Scientist: A loop phenylalanine sits among acidic residues at this site on our target, a YhcH/YjgK/YiaL family protein from Eubacteriales.

The target sequence is: MVIDKIENFNMYCTNEVMKKACEFMKTHDFSKDSTGVHKIEGEDFFYVIAEYDTKNLEDGFWESHKKYIDVHYMKKGDEKIYYGNFDDMKILKDYDETGDCYILDGESQGEVIVKEESFALCYPQDVHMPGIKVNNNISIRKVIFKIPM

The starting design, a 79-residue minibinder, is: MFTEEDKRALFAALRARARGEISIPQYKSEIREIAEAHGLGATDEDYERFIKFFTRGLRKGKSKEEIAEELLALIRENR

How do they meet?

Colleague: Binder helix 3 lies against that residue, target Phe61, while helix 1 and the following loop reach target Val48, Glu51, Glu63 and Asp96. Every structure and verdict on binding here comes from computation rather than experiment.

Scientist: Binder Arg17 and Gly20 hydrogen-bond to the target's Glu51 backbone, Arg19 pairs with target Glu63, and Leu58 rests on target Phe61. What do Arg17His, Arg19Tyr, Gly20Val and Leu58Ile do together?

Colleague: They are predicted to be strongly deleterious. No reliable binding arrangement emerges, perhaps because several polar anchors are disturbed at once.

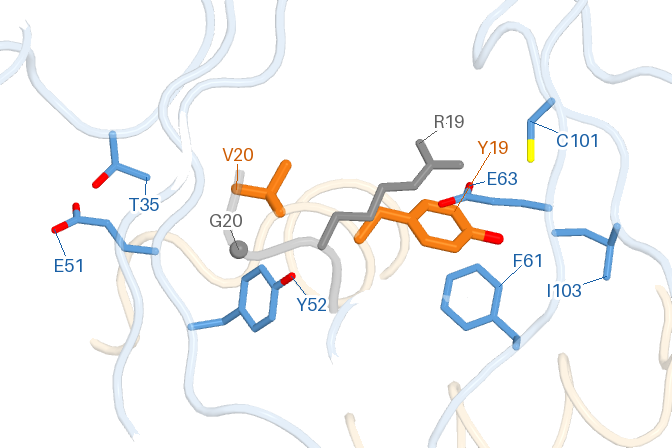
Arg19Tyr and Gly20Val are overlaid on the earlier pose near target Glu51, Phe61 and Glu63, with old side chains gray, new ones orange and target residues blue. Throughout, dashed lines are the polar contacts of just the one model drawn; a bond that most other predictions lack is treated as absent in the text.

Scientist: What about Arg56Lys and Gly57Ser in helix 3? Arg56 forms a salt bridge with target Asp59, while Gly57 has no lasting contact.

Colleague: The pair is predicted to be neutral, so the start remains the incumbent, our best design so far. Neither new residue holds the target, and binder Thr55 loses its hydrogen bond. A new bridge from binder Lys64 to target Asp96 may compensate.

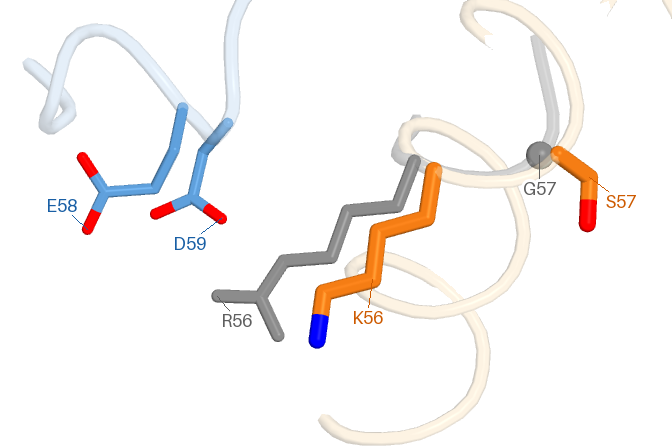
Arg56Lys and Gly57Ser appear beside target Glu58 and Asp59.

Scientist: And Ala18Gly, where helix 1 only grazes target Lys55 and Phe61?

Colleague: That is predicted to be deleterious, and the binder's placement becomes uncertain. Glycine's flexibility may loosen the helix.

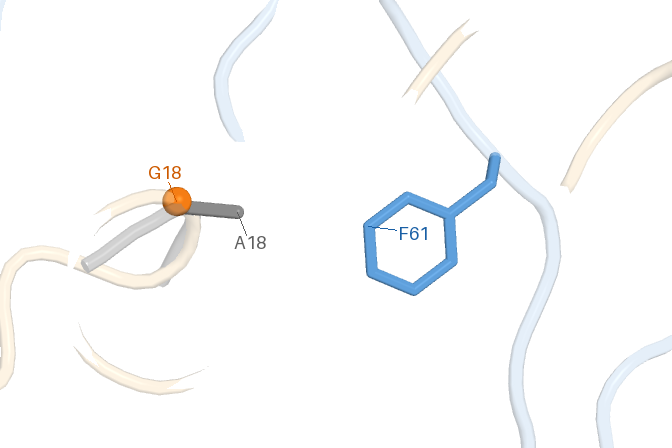
Ala18Gly is shown with target Phe61.

Scientist: Binder Arg59, in helix 3, hydrogen-bonds to the backbone of target Leu57, Glu58 and Gly60. How does Arg59Gln fare?

Colleague: It is predicted to be neutral and is not kept. Glutamine still bonds to target Glu58 and Gly60, which may be enough to replace arginine.

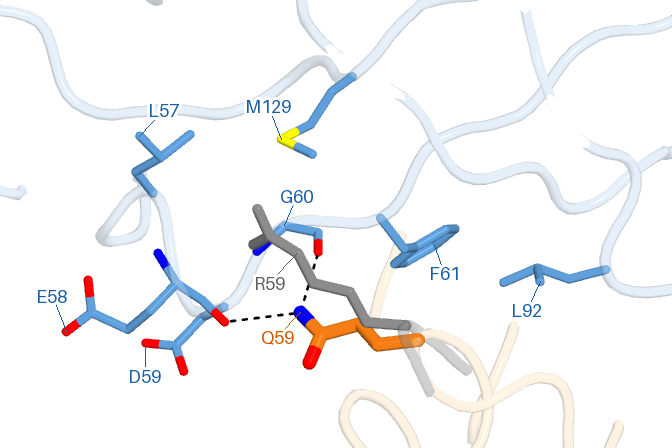
Arg59Gln faces the target stretch from Leu57 to Phe61.

Scientist: Suppose that same arginine changes through Arg59Ser, alongside Ile22Tyr at a loop position brushing target Thr35?

Colleague: This mutant is predicted to be strongly deleterious, with no dependable pose. Serine may be too short to reach the backbone, or tyrosine too bulky for its place.

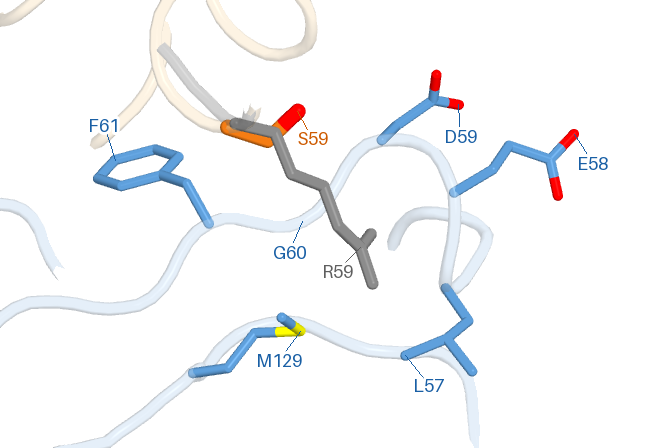
Arg59Ser appears near target Leu57, Glu58 and Gly60.

Scientist: In helix 1, binder Arg15 makes a salt bridge with target Asp96. What does Arg15Leu do?

Colleague: It is predicted to be beneficial and gives a new incumbent. Leucine settles against target Phe61, binder Phe11 meets target Lys93, and binder Arg19 gains a bond to the target's Gly99 backbone. A compact nonpolar side chain may seat the helix better than the charge pair does.

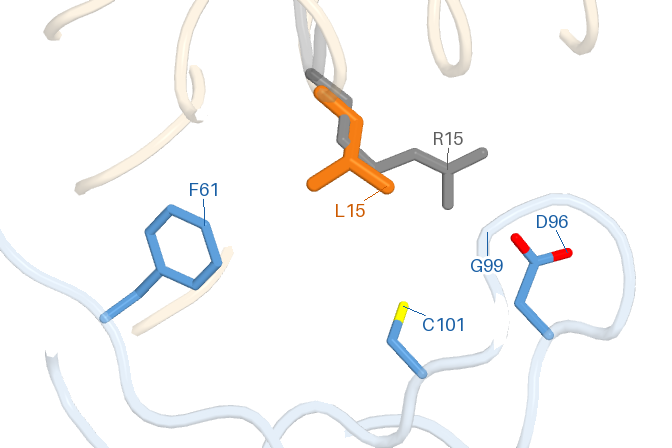
Arg15Leu is shown among target Phe61, Asp96, Gly99 and Cys101.

Scientist: On that background, what about Arg59Gln with Leu74Ile? Arg59 now bonds to the backbone of target Leu57 and Gly60, while Leu74, in helix 4, has no steady partner on the target.

Colleague: Together they are predicted to be beneficial, and both carry forward. Glutamine bonds to the backbone of target Glu58 and Gly60, and binder Arg56 also reaches that Glu58 backbone. Since Arg59Gln alone is neutral in the starting design, the gain could reflect Leu74Ile, the new background or their combination.

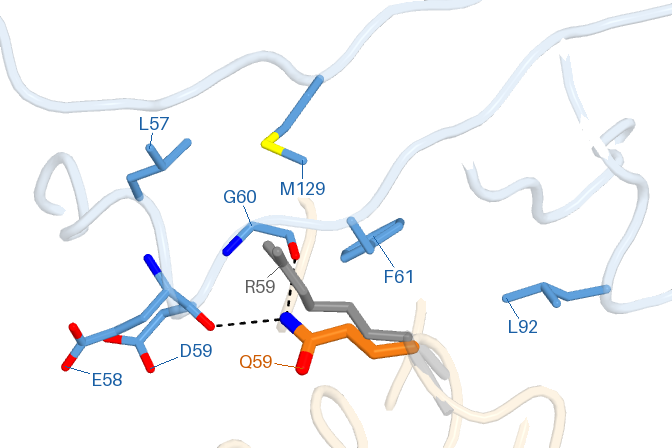
Arg59Gln sits beside target Glu58, Gly60 and Phe61.

Scientist: Take Gly20Lys, Thr55Ile, Gln59Arg and Lys64Glu. On the target, the old residues respectively contact the Glu51 backbone, Asp59, the Glu58 and Gly60 backbone, and Asp96.

Colleague: The set is predicted to be strongly deleterious. Binder Lys20 leans on target Tyr52, and both hydrogen bonds to target Glu51 vanish. Binder Glu64 touches target Lys93, giving up the Asp96 salt bridge. Those losses plausibly matter, though no substitution is isolated.

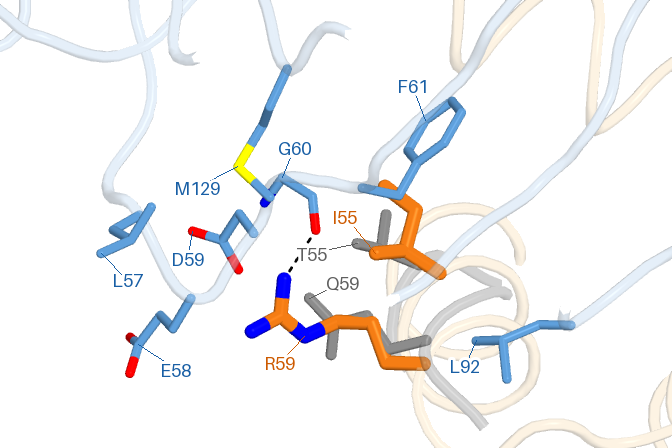
Gln59Arg and Thr55Ile are drawn with target Glu58, Asp59, Gly60 and Phe61.

Scientist: What about Phe11Leu alone, where the helix 1 ring lies against target Lys93?

Colleague: It is predicted to be strongly deleterious. Leucine finds no lasting contact, and binder Ala18, Arg19 and Thr55 each lose an interaction. An aromatic ring here may help position the wider binding face.

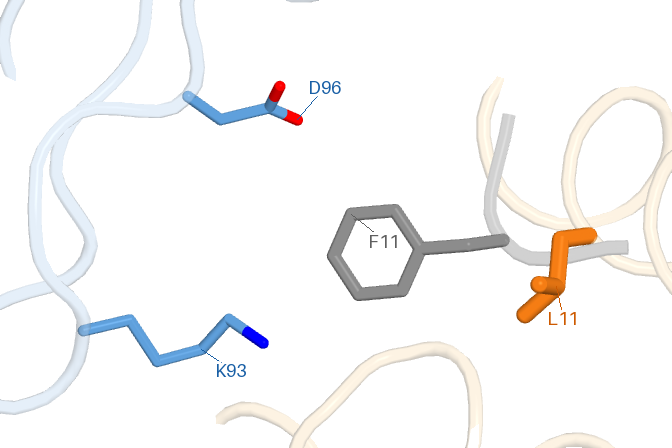
Phe11Leu appears with target Lys93 and Asp96.

Scientist: Consider Arg17Glu, Glu21Tyr, Ser23Ala and Leu58Ile. Arg17 bonds to target Glu51, loop residues Glu21 and Ser23 touch target Val48 and, lightly, Thr35, and Leu58 nestles among target Phe61, Lys93 and Ile103.

Colleague: This combination is predicted to be strongly deleterious. No convincing complex forms in the model, so contacts cannot identify the cause. Reversing a charge near an acidic surface is one possibility.

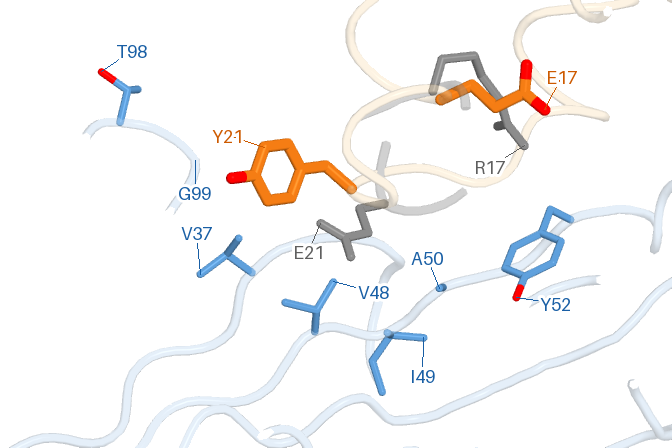
Glu21Tyr and Arg17Glu are shown with target Val48, Ile49, Ala50 and Tyr52.

Scientist: And Arg19Tyr, Glu21Tyr, Leu58Trp and Gln59Tyr? The old residues hold, in order, the target's Glu63 and Gly99, Val48, the Phe61 patch, and the Glu58 and Gly60 backbone.

Colleague: These are predicted to be strongly deleterious, leaving the docking unresolved. The large rings probably crowd the interface while removing polar links.

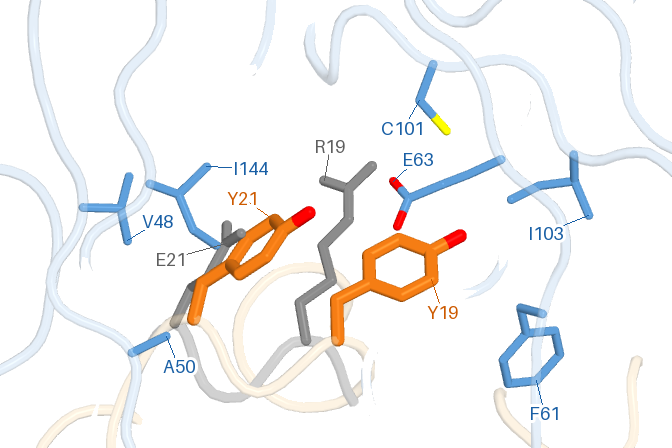
Arg19Tyr and Glu21Tyr appear near target Val48, Phe61 and Glu63.

Scientist: How about Arg8Glu, Phe11Tyr, Lys64Asn and Leu71Ile? Phe11 contacts target Lys93, and Lys64, in helix 4, pairs with target Asp96. Arg8 and Leu71 have no regular target contact.

Colleague: This mutant is predicted to be beneficial and becomes the incumbent. Binder Asn64 hydrogen-bonds to target Lys93 and Asp96, which binder Tyr11 only skims, and binder Lys52 bridges to target Asp59. Binder Leu15 and Ala18 ease off target Phe61, while Glu8 and Ile71 stay unengaged. An amide both donates and accepts hydrogen bonds, so it may suit those opposite charges, but credit belongs to the whole set.

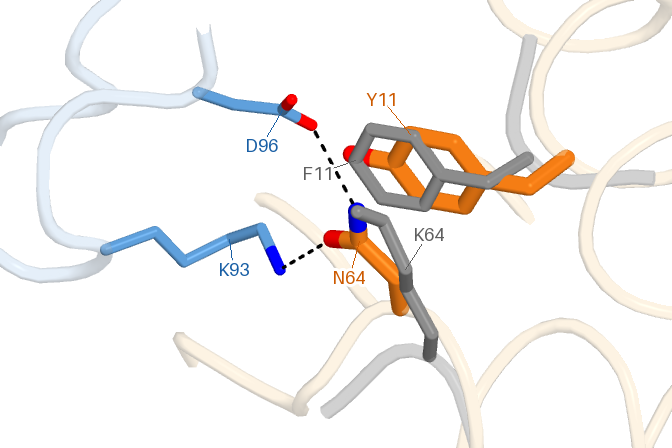
Lys64Asn and Phe11Tyr face target Lys93 and Asp96.

Scientist: What happens with Glu21Leu and Leu58Val, at the contacts with target Val48 and the Phe61 patch?

Colleague: The pair is predicted to be strongly deleterious. Leucine retains target Val48, and valine keeps target Phe61 and Ile103 but misses Lys93. The bonds from binder Gly20 to target Glu51 and binder Asn64 to target Asp96 also go, suggesting a shifted fit.

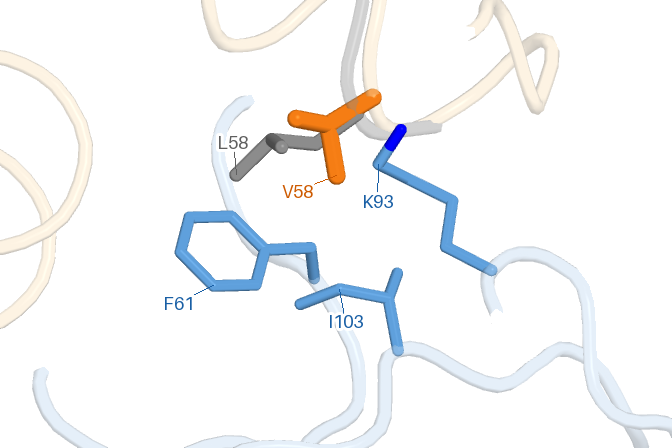
Leu58Val is drawn with target Phe61, Lys93 and Ile103.

Scientist: Now take Arg17Ala, Glu21Phe, Lys52Arg and Leu58Phe, whose present target partners are Glu51, Val48, Asp59 and the Phe61 patch, respectively.

Colleague: They are predicted to be strongly deleterious. Binder Phe21 spreads over target Val48, Ala50 and Ile144, and Phe58 keeps the leucine's partners, but Ala17 and Arg52 disengage. Added nonpolar contact apparently fails to offset lost polar links or a strained fit.

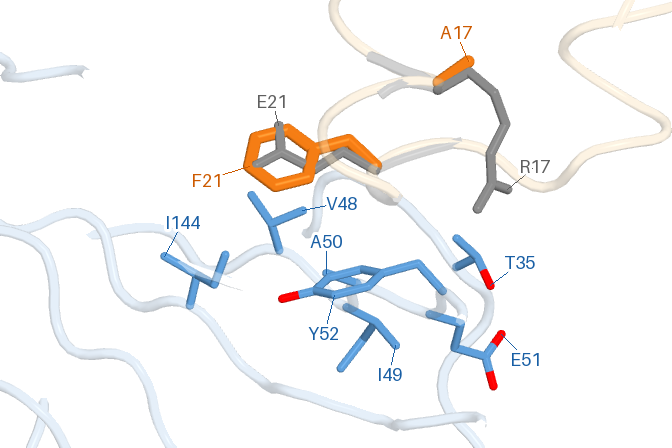
Glu21Phe and Arg17Ala appear with target Val48, Ala50, Glu51 and Ile144.

Scientist: What of Leu15Phe, Arg17Asn, Gly20Ala and Ser23Gln? Leu15 now brushes target Phe61 and Gly99, Arg17 and Gly20 bond to target Glu51, and Ser23 skims target Thr35.

Colleague: The mutant is predicted to be strongly deleterious and cannot be placed reliably. The loop may need a backbone shape that glycine adopts most easily, although the other substitutions could be responsible.

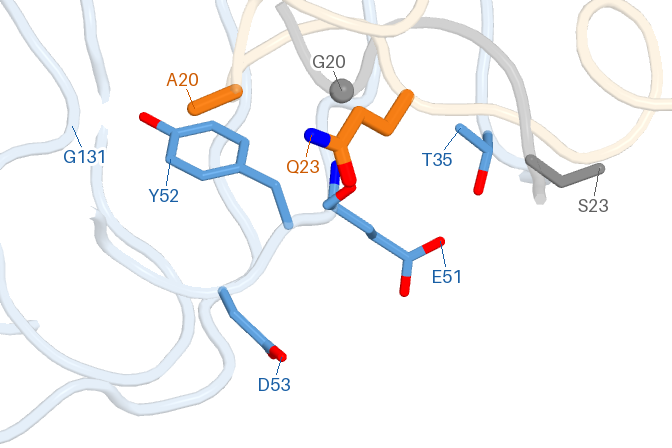
Gly20Ala and Ser23Gln are overlaid on the earlier pose near target Thr35, Glu51 and Tyr52.

Scientist: And Arg19Met alone? That helix 1 arginine links to target Glu63 and the Gly99 backbone.

Colleague: It is predicted to be deleterious. Methionine lies against target Phe61 but makes neither polar link, which suggests that arginine's charged tip matters.

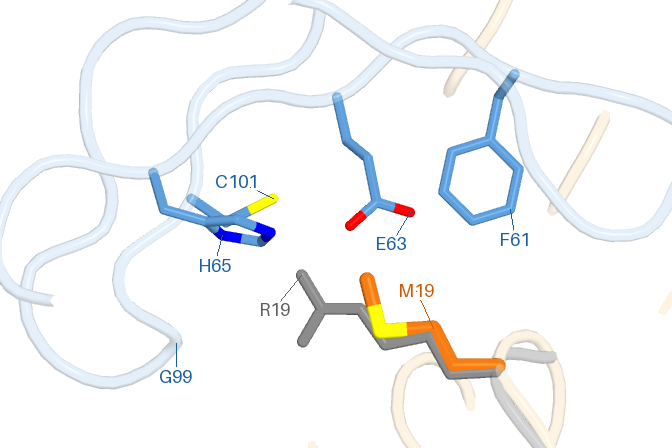
Arg19Met is shown among target Phe61, Glu63 and Gly99.

Scientist: How do Gly20Leu and Leu58Phe fare, at the bond to target Glu51 and the contact with the Phe61 patch?

Colleague: Together they are predicted to be strongly deleterious. Binder Phe58 preserves its contacts, but Leu20 rests on target Tyr52, both Glu51 bonds disappear, and binder Arg19 approaches the like charge of target Lys146. That points tentatively to the glycine substitution.

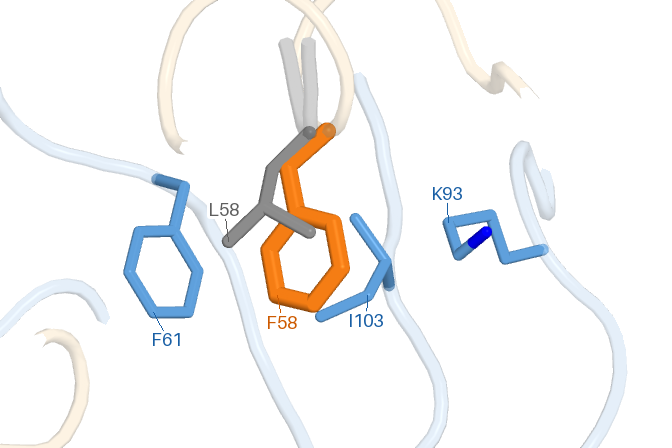
Leu58Phe sits beside target Phe61, Lys93 and Ile103.

Scientist: Binder Lys62, in a loop, bonds through its backbone to target Lys93. What does Lys62Trp do?

Colleague: It is predicted to be neutral, so the incumbent stays. The backbone bond survives. Closer contacts by binder Tyr11 and Leu15 may balance polar links lost by binder Lys52 and Asn64.

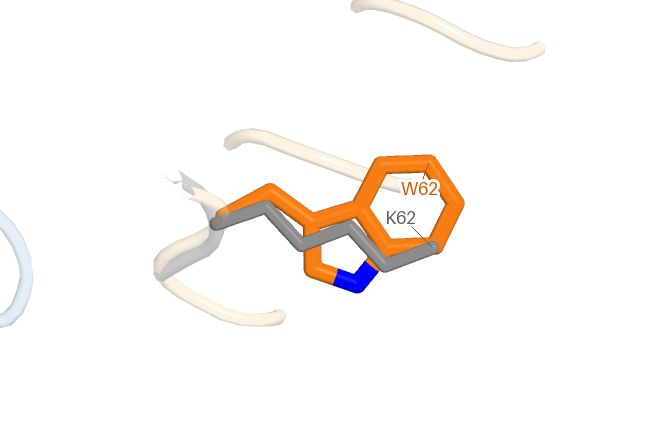
Lys62Trp is shown with no target residue near enough to draw.

Scientist: Which design is best overall?

Colleague: The one carrying Arg8Glu, Phe11Tyr, Arg15Leu, Arg59Gln, Lys64Asn, Leu71Ile and Leu74Ile. It is predicted to be far better than the start, with a confidently modelled interface.

Its sequence is: MFTEEDKEALYAALLARARGEISIPQYKSEIREIAEAHGLGATDEDYERFIKFFTRGLQKGKSNEEIAEEILAIIRENR

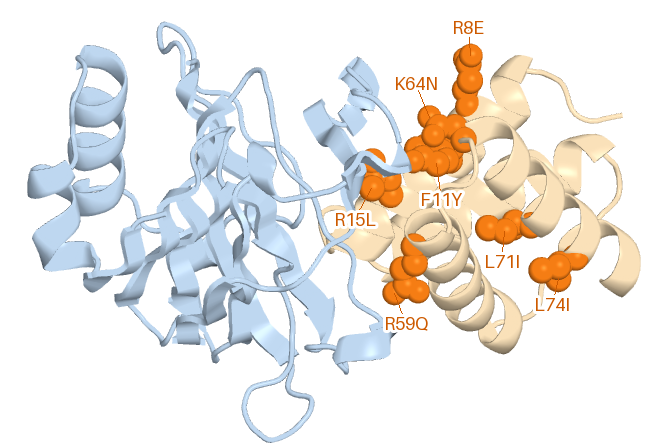
The final complex shows the target in pale blue and the binder in pale orange, with side chains that differ from the start as orange spheres.

Scientist: So what does this target want from a binder?

Colleague: The predictions favor hydrogen bonds to its exposed backbone around a modest nonpolar patch. Single substitutions support binder Arg19 for target Glu63 and Gly99, leucine over arginine at 15, alanine over glycine at 18, and an aromatic ring at 11 near target Lys93. Binder position 59 suits a long hydrogen-bond donor, glutamine or arginine, for the backbone around target Gly60.

With less certainty, because the substitutions come in groups, they favor binder Arg17 and Gly20 at target Glu51, Glu21 at target Val48, Leu58 on the Phe61 patch, and Asn64 between target Lys93 and Asp96. They argue against adding a side chain at binder position 20, reshaping Leu58, or trading the polar anchors at 17 and 19 for nonpolar contact.